Engineer: The target is a DUF2493 domain-containing protein from an Oscillospiraceae bacterium, possibly just one domain of it.

Target sequence: MKIAVVGSRTITNVDLAPYLTDCDEIISGGARGVDACAAAYAKEHGIQLTEILPKYERYGRAAPILRNKEIVDAADQILIFWDDKSRGTASVIEYAKKSKKEYQLILLSNH

Starting minibinder, 76 residues: YSADEIYNLVEMAGEAYNSVKNILKERELSEGEARRAKEELNRAIDRFMESINSDYPVERMRERLAEILAIKRRLQ

Predicted structure:
Amino acid sequence: MKIAVVGSRTITNVDLAPYLTDCDEIISGGARGVDACAAAYAKEHGIQLTEILPKYERYGRAAPILRNKEIVDAADQILIFWDDKSRGTASVIEYAKKSKKEYQLILLSNH
Amino acid sequence: YSADEIYNLVEMAGEAYNSVKNILKERELSEGEARRAKEELNRAIDRFMESINSDYPVERMRERLAEILAIKRRLQ
């Protein structure tokens, strides 16, 4: 099962193990924060990692949000870590709903 | 607002950004003119990205997009 890991850049040191128990491939954006946690987890556990990078040359600072659509489309399920503020991550949630993708939302503002 | 509206505005901003970059590559501007236009473009896209915030109304995103489009119009 291909699981996309998406989240706010401000979130670090998240424990992914509880959420990735049936995962053949991790898809992430190659950024900091949650994306970095996903890359580290994939490396530690020998899980295939696919990183879909932003096209900064074409879209500038808007590239990461546009890249997130590609991530959602590529995955079977979406794991989302959200700081309750990032509208970019909020748009991933809504896009997943519109695309009828299975997703799991984890709010981390309680820490 | 909705995810569709946010994504549509972001796509429009990214496309406008890319259009301006292409115009700047094709126009024979002085080094100073090209640098100022690129700096103006980068500030405009940064302001747009800052407007993507749940504390702000979506109208702010539209205003920031209009700033990028104004740069494009001036260079065409």
């Amino acid at each position: 099962m291909k699981i996309a890991v998406v989240g706010s850049r401000t979130i670090t040191n998240v424990d992914l193990a509880p959420y990735l128990t049936d995962c053949d491939e991790i898809i992430s954006g190659g950024a900091r924060g949650v994306d970095a946690c996903a890359a580290a987890y994939a490396k530690e556990h020998g899980i295939q990692l696919t990183e879909i990078l932003p096209k900064y040359e074409r879209y500038g600072r808007a590239a990461p949000i546009l890249r997130n659509k590609e991530i959602v489309d590529a995955a079977d399920q979406i794991l989302i870590f959200w700081d309750d503020k990032s509208r970019g991550t909020a748009s991933v949630i809504e896009y997943a709903k519109k695309s009828k993708k299975e997703y799991q939302l984890i709010l981390l503002s309680n820490h | 607002y909705s995810a569709d509206e946010i994504y549509n505005l972001v796509e429009m901003a990214g496309e406008a950004y890319n259009s301006v970059k292409n115009i700047l590559k094709e126009r024979e501007l002085s080094e100073g003119e090209a640098r100022r236009a690129k700096e103006e473009l980068n500030r405009a896209i940064d302001r747009f990205m800052e407007s993507i915030n749940s504390d702000y109304p979506v109208e702010r995103m539209r205003e920031r997009l209009a700033e990028i489009l104004a740069i494009k119009r001036r260079l065409q």

What is the site like?

Analyst: It is mostly helical, with a loop at target G60 and R61, and mixes basic side chains with nonpolar ones such as I65 and L66. All structures and outcomes here are computed, not measured.

Engineer: Where does binder mutation A3I stand against the starting design?

Analyst: Far ahead in predicted binding. In the first helix, alanine rests against target E94, while isoleucine also reaches K98, probably burying more nonpolar surface. Binder E15 gains a salt bridge to target R58. This becomes the template, our best design so far.

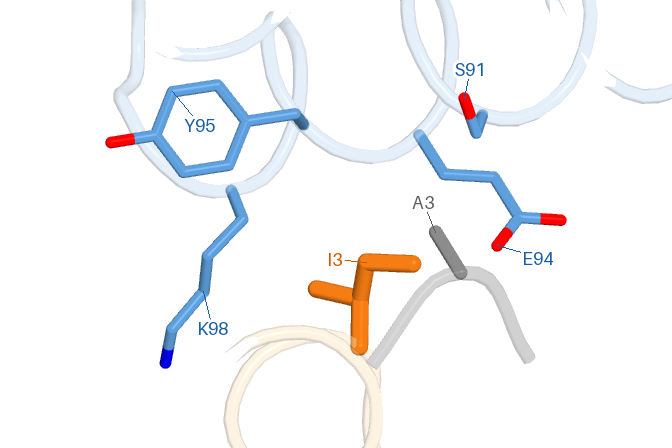
A3I near target S91, E94, Y95 and K98, with the old side chain gray, the new one orange and target residues blue. Throughout, dashed lines are the polar contacts of just the one model drawn; the discussion ignores those that don't recur across predictions.

Engineer: Does Y17E strengthen, weaken or preserve binding?

Analyst: It strengthens it, by this estimate. The first-helix tyrosine lies along target R58, Y59 and G60. Glutamate keeps G60 and hydrogen-bonds to the R61 backbone, plausibly suiting this basic patch. Binder E11 gains a hydrogen bond to target Y59, though D4 loses its salt bridge to target K98. Y17E joins the template.

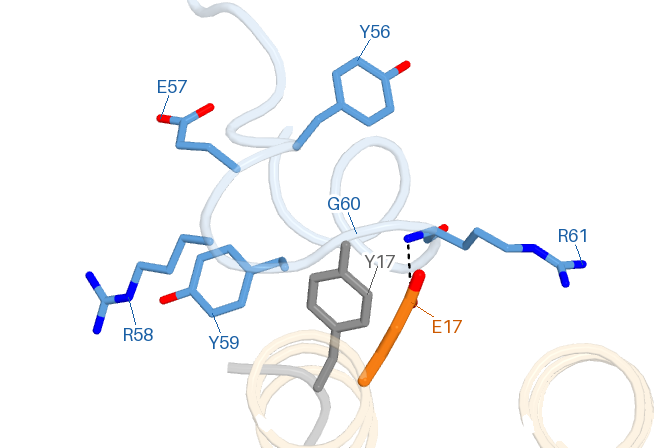
Y17E beside target R58, Y59, G60 and R61.

Engineer: Y56Q: tighter, looser or the same?

Analyst: Looser, as modelled. Neither side chain at this binder loop position touches the target steadily, so contacts don't explain it.

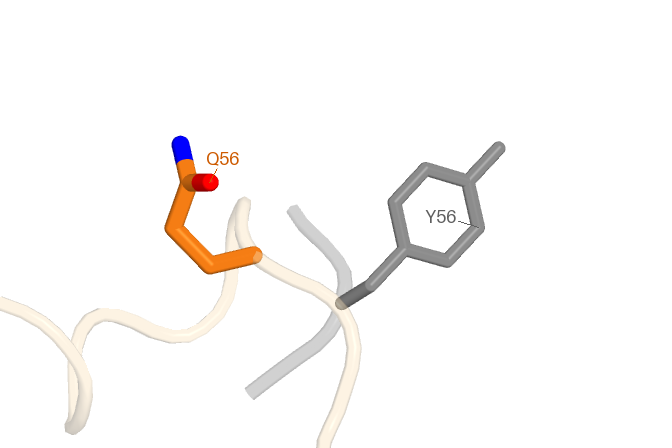
Y56Q, with the old binder laid onto the new pose and no target residue close enough to draw.

Engineer: Does I52V make the association less stable?

Analyst: Yes, in the prediction. The loop isoleucine only grazes target I65. Valine settles against it, but binder M49 loses target R61, which may outweigh that gain.

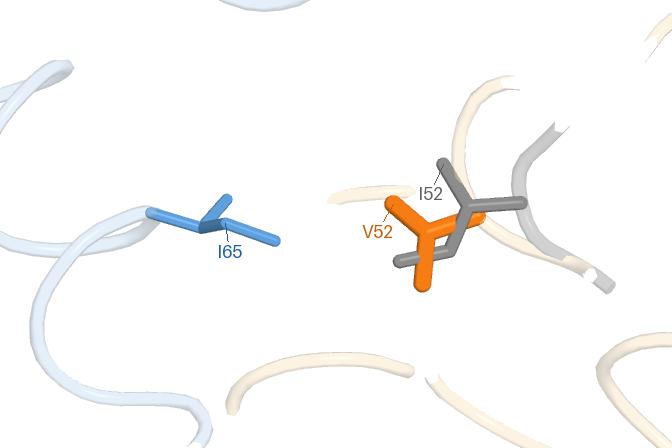
I52V near target I65, with the old binder laid onto the new pose.

Engineer: Where does Y1F stand against the template?

Analyst: Level in predicted binding. Either ring at the binder's tip just brushes target K98, so the hydroxyl seems dispensable. The template stays.

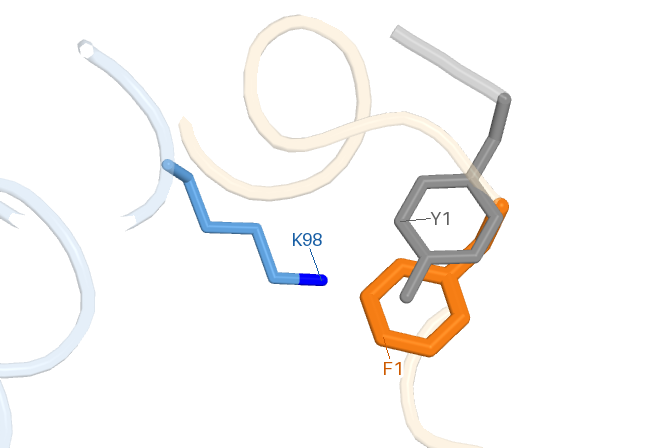
Y1F near target K98.

Engineer: What is your estimate for Y1M+Y7Q?

Analyst: Much weaker predicted binding, with no reliable pose. Y1 only skims target K98, whereas first-helix Y7 sits against target I65, K69 and Y95. Losing that ring is a plausible cause, but the pair doesn't isolate it.

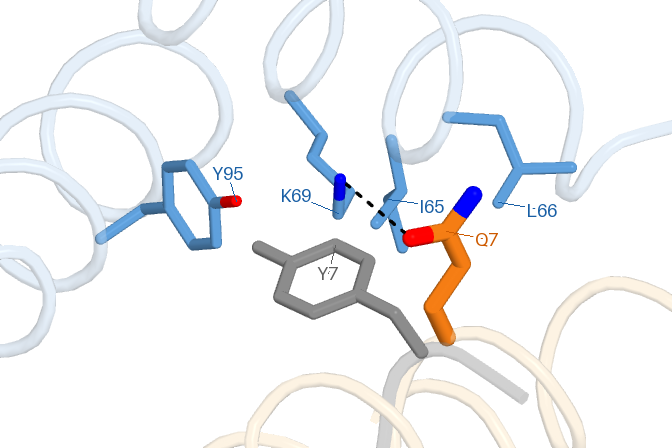
Y7Q near target I65, L66, K69 and Y95.

Engineer: Your verdict on M49L?

Analyst: The same computed binding. Methionine in the second helix leans on target R61, A62 and I65, while leucine only brushes R61 and I65. That packing appears to tolerate thinning. The template keeps methionine.

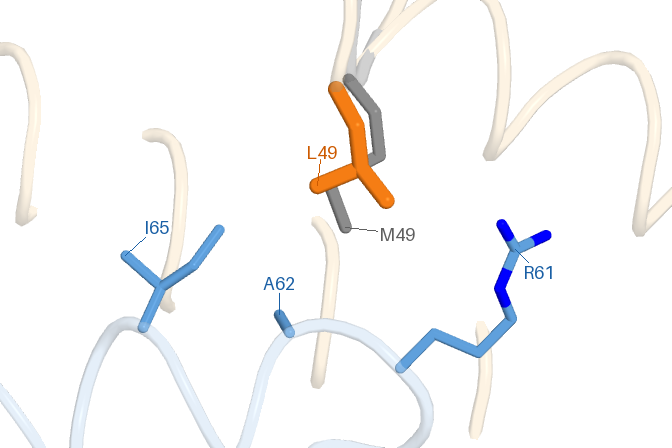
M49L near target R61, A62 and I65.

Engineer: Does Y7R destabilize the complex?

Analyst: Yes, greatly, by this prediction, and no dependable pose emerges. Arginine replaces the ring lying against target I65, K69 and Y95, and its charge may sit badly beside that lysine.

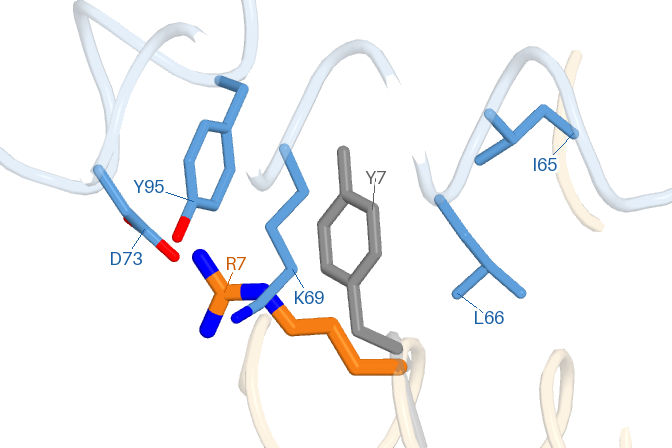
Y7R laid onto the earlier design's pose, near target I65, K69, D73 and Y95.

Engineer: How does E11P compare with the template?

Analyst: Far behind in modelled binding. Proline still meets target Y59 and L66 but loses glutamate's hydrogen bond to Y59. Lacking a backbone NH, it may also distort the first helix.

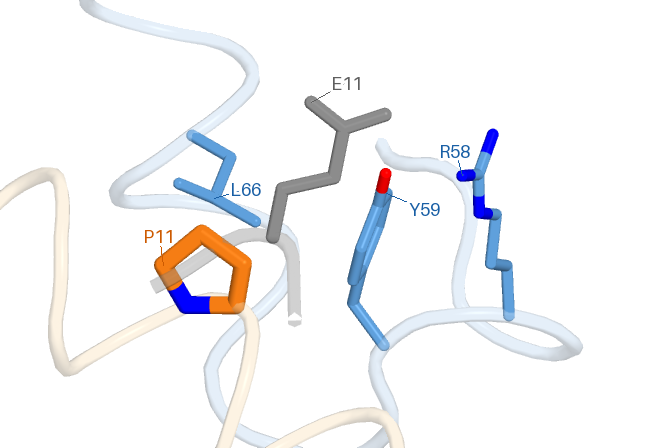
E11P near target R58, Y59 and L66.

Engineer: Does Y7E strengthen or weaken binding?

Analyst: It weakens it sharply, by this estimate, leaving the pose uncertain. Glutamate could complement target K69, but apparently cannot replace tyrosine's fit against I65, K69 and Y95.

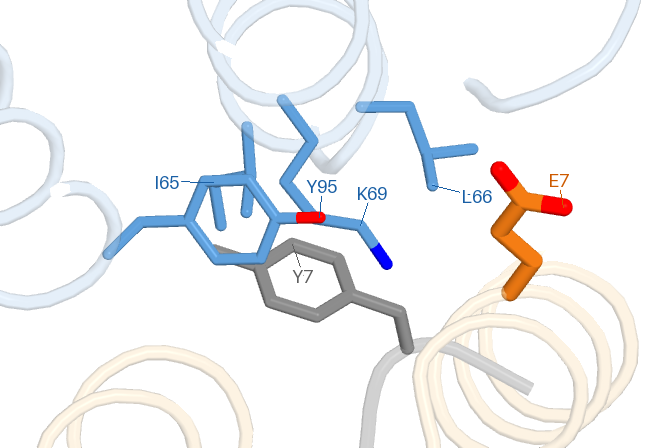
Y7E near target I65, L66, K69 and Y95.

Engineer: M49L+N53Y: tighter or looser?

Analyst: Tighter, as predicted. Leucine keeps only target R61. In the binder loop, asparagine has no steady partner, while tyrosine rests on target R87, and binder E50 gains a salt bridge to that arginine. M49L alone is neutral, which points to N53Y or the combination. Both enter the template.

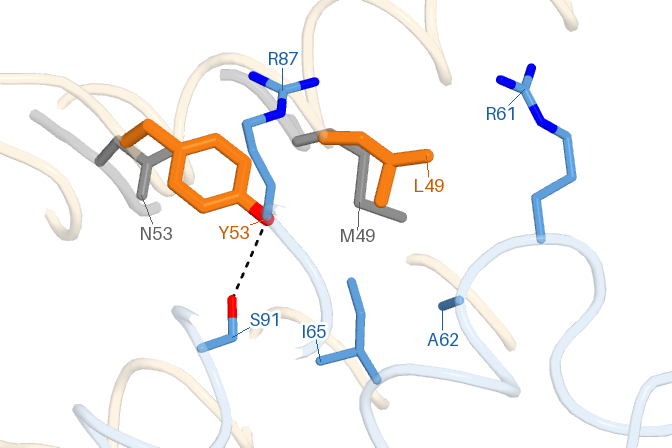
M49L+N53Y near target R61, A62, I65 and R87.

Engineer: Does I52L make the association less stable?

Analyst: No, computed stability is about the same. Both isomers just graze target I65, so the branching seems to matter little. Isoleucine stays.

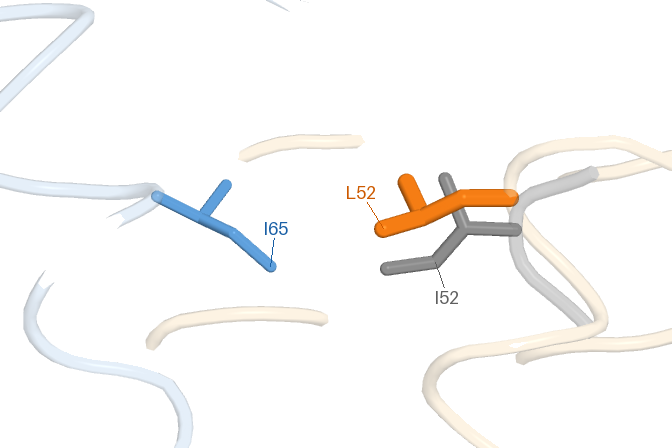
I52L near target I65.

Engineer: Where does V10W+Y53Q stand?

Analyst: Far behind the template in predicted binding. First-helix tryptophan meets target I65 and L66 as valine does, but may crowd them. Glutamine keeps only a faint touch on target R87, and binder E50 loses its salt bridge there. Either mutation could be responsible.

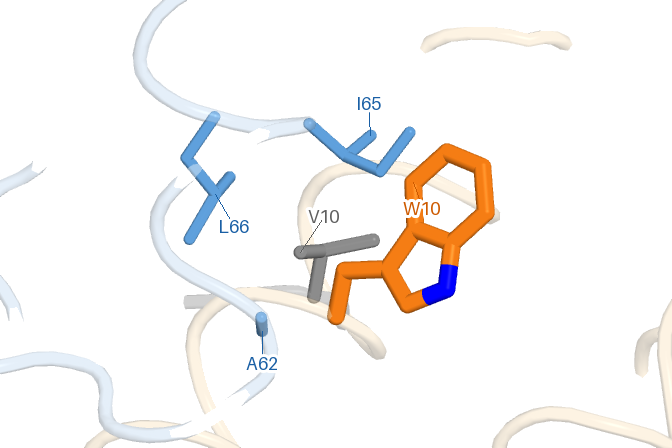
V10W near target A62, I65 and L66.

Engineer: And your estimate for Y7D?

Analyst: Much weaker predicted binding. Aspartate forms a salt bridge with target K69 but gives up tyrosine's contacts with I65 and Y95. A charge pair seems a poor substitute for the whole side chain's fit.

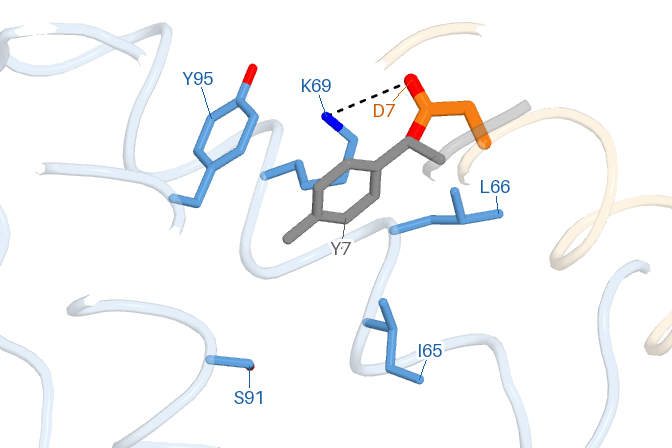
Y7D near target I65, K69 and Y95.

Engineer: What is the verdict on Y53G?

Analyst: Tighter, as modelled. The ring's packing on target R87 goes, as does binder E50's salt bridge. Glycine skims target R87, A90, S91 and E94, while binder I52 settles on target I65 and binder S54 on target E94. Glycine may let the loop nestle closer, an alternative to reaching out with a ring. It joins the template.

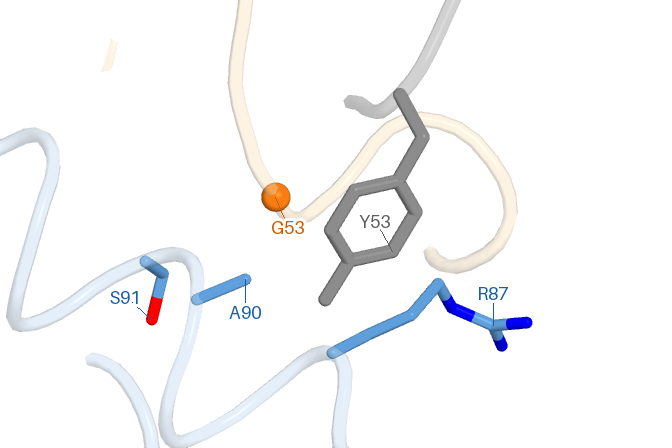
Y53G near target R87, A90 and S91, with the old binder laid onto the new pose.

Engineer: Does Y1L destabilize the complex?

Analyst: Yes, according to the prediction. Tyrosine brushes target E94 and K98, whereas leucine finds no steady partner, and binder I52 and S54 lose their packing. A ring may help seat this end.

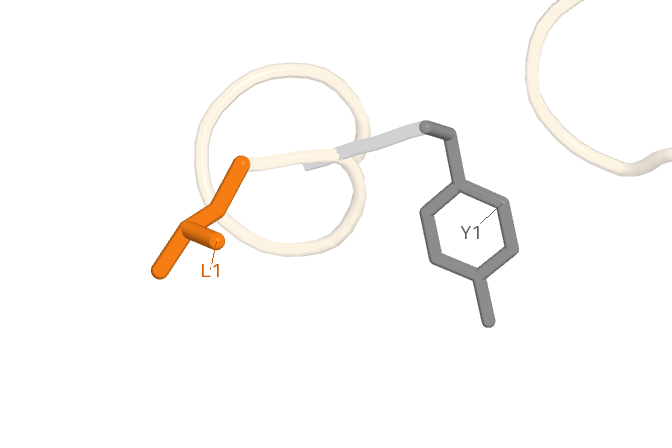
Y1L, with the old binder laid onto the new pose and no target residue close enough to draw.

Engineer: How does E17M+D46N compare with the template?

Analyst: Far behind in computed binding. Methionine still lies against target G60 and R61 but loses the hydrogen bond to R61's backbone. In the second helix, D46's salt bridge to R61 becomes a neutral hydrogen bond. Removing both acids around that arginine probably hurts, though their shares cannot be separated.

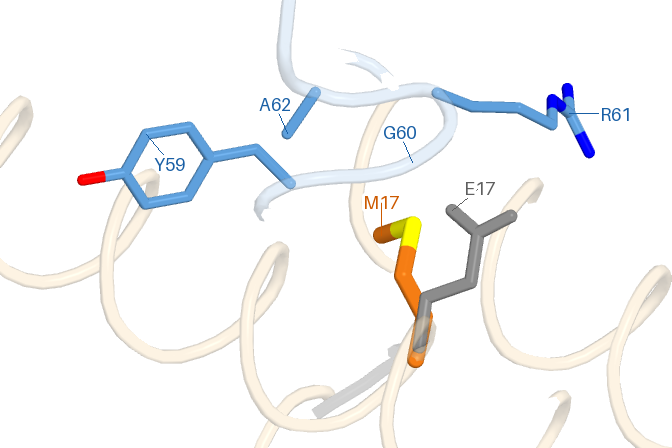
E17M near target Y59, G60, R61 and A62.

Engineer: Does Y1F+G14N strengthen, weaken or preserve binding?

Analyst: It weakens it greatly, by this estimate. Phenylalanine loses the light touch on target E94 and K98. First-helix G14 lies near target R58 through G60, and asparagine there meets Y59 and hydrogen-bonds to the E57 and R58 backbone. But the pose shifts, pulling binder I3 off target Y95 and K98. Y1F is neutral on an earlier template, so I suspect crowding at position 14, without proof.

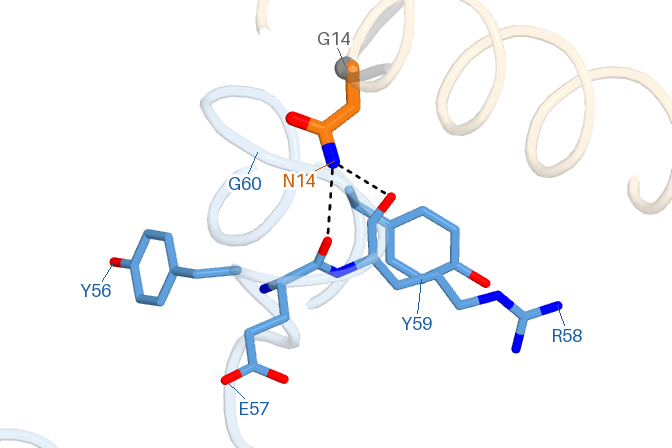
G14N near target E57, R58, Y59 and G60, with the old binder laid onto the new pose.

Engineer: Y7F: tighter, looser or the same?

Analyst: Much looser, as modelled. Phenylalanine keeps target K69 and Y95 and adds I65, while binder I52 and S54 lose their packing. Only the hydroxyl is removed, so it seems important, although it has no steady hydrogen bond to the target in this template. The local contacts don't explain so large a drop.

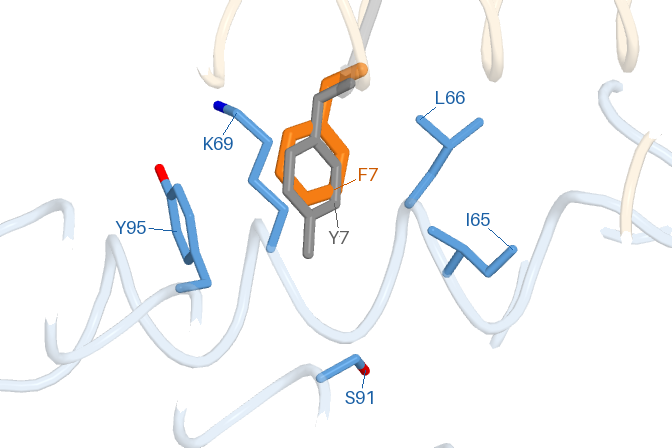
Y7F near target I65, K69, S91 and Y95.

Engineer: Which design is best overall?

Analyst: The one carrying A3I+Y17E+M49L+N53G. Its predicted binding is far better than the start's, and its interface is modelled with confidence.

Final sequence: YSIDEIYNLVEMAGEAENSVKNILKERELSEGEARRAKEELNRAIDRFLESIGSDYPVERMRERLAEILAIKRRLQ

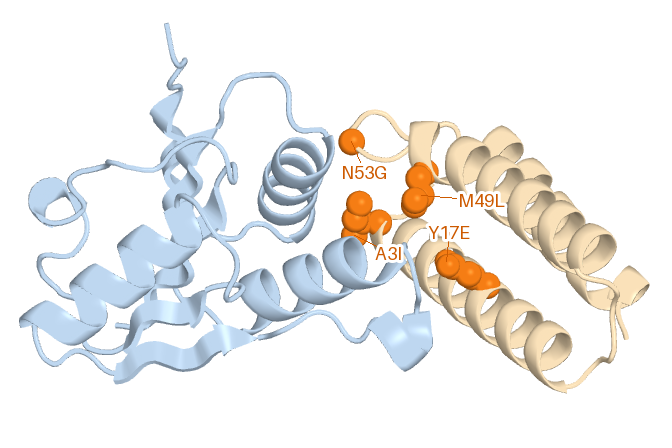
The final complex, with the target pale blue, the binder pale orange and side chains that differ from the start as orange spheres.

Engineer: What does this target want from a binder?

Analyst: The predictions favor a first helix with nonpolar I3 against target Y95 and K98, tyrosine specifically at position 7 against K69 and Y95, and V10 on I65 and L66. They favor acids toward the target's R58-to-R61 stretch: E11 at Y59, E15 at R58, and E17 and D46 at R61. Binder position 49 takes methionine or leucine, 52 isoleucine or leucine, and 53 does best as glycine, with aromatic rings kept at 1 and 56.

They disfavor every tested replacement of Y7, proline at 11 and valine at 52. Enlarging V10 or G14, or neutralizing E17 and D46, also looks risky, though that evidence comes only from paired mutations.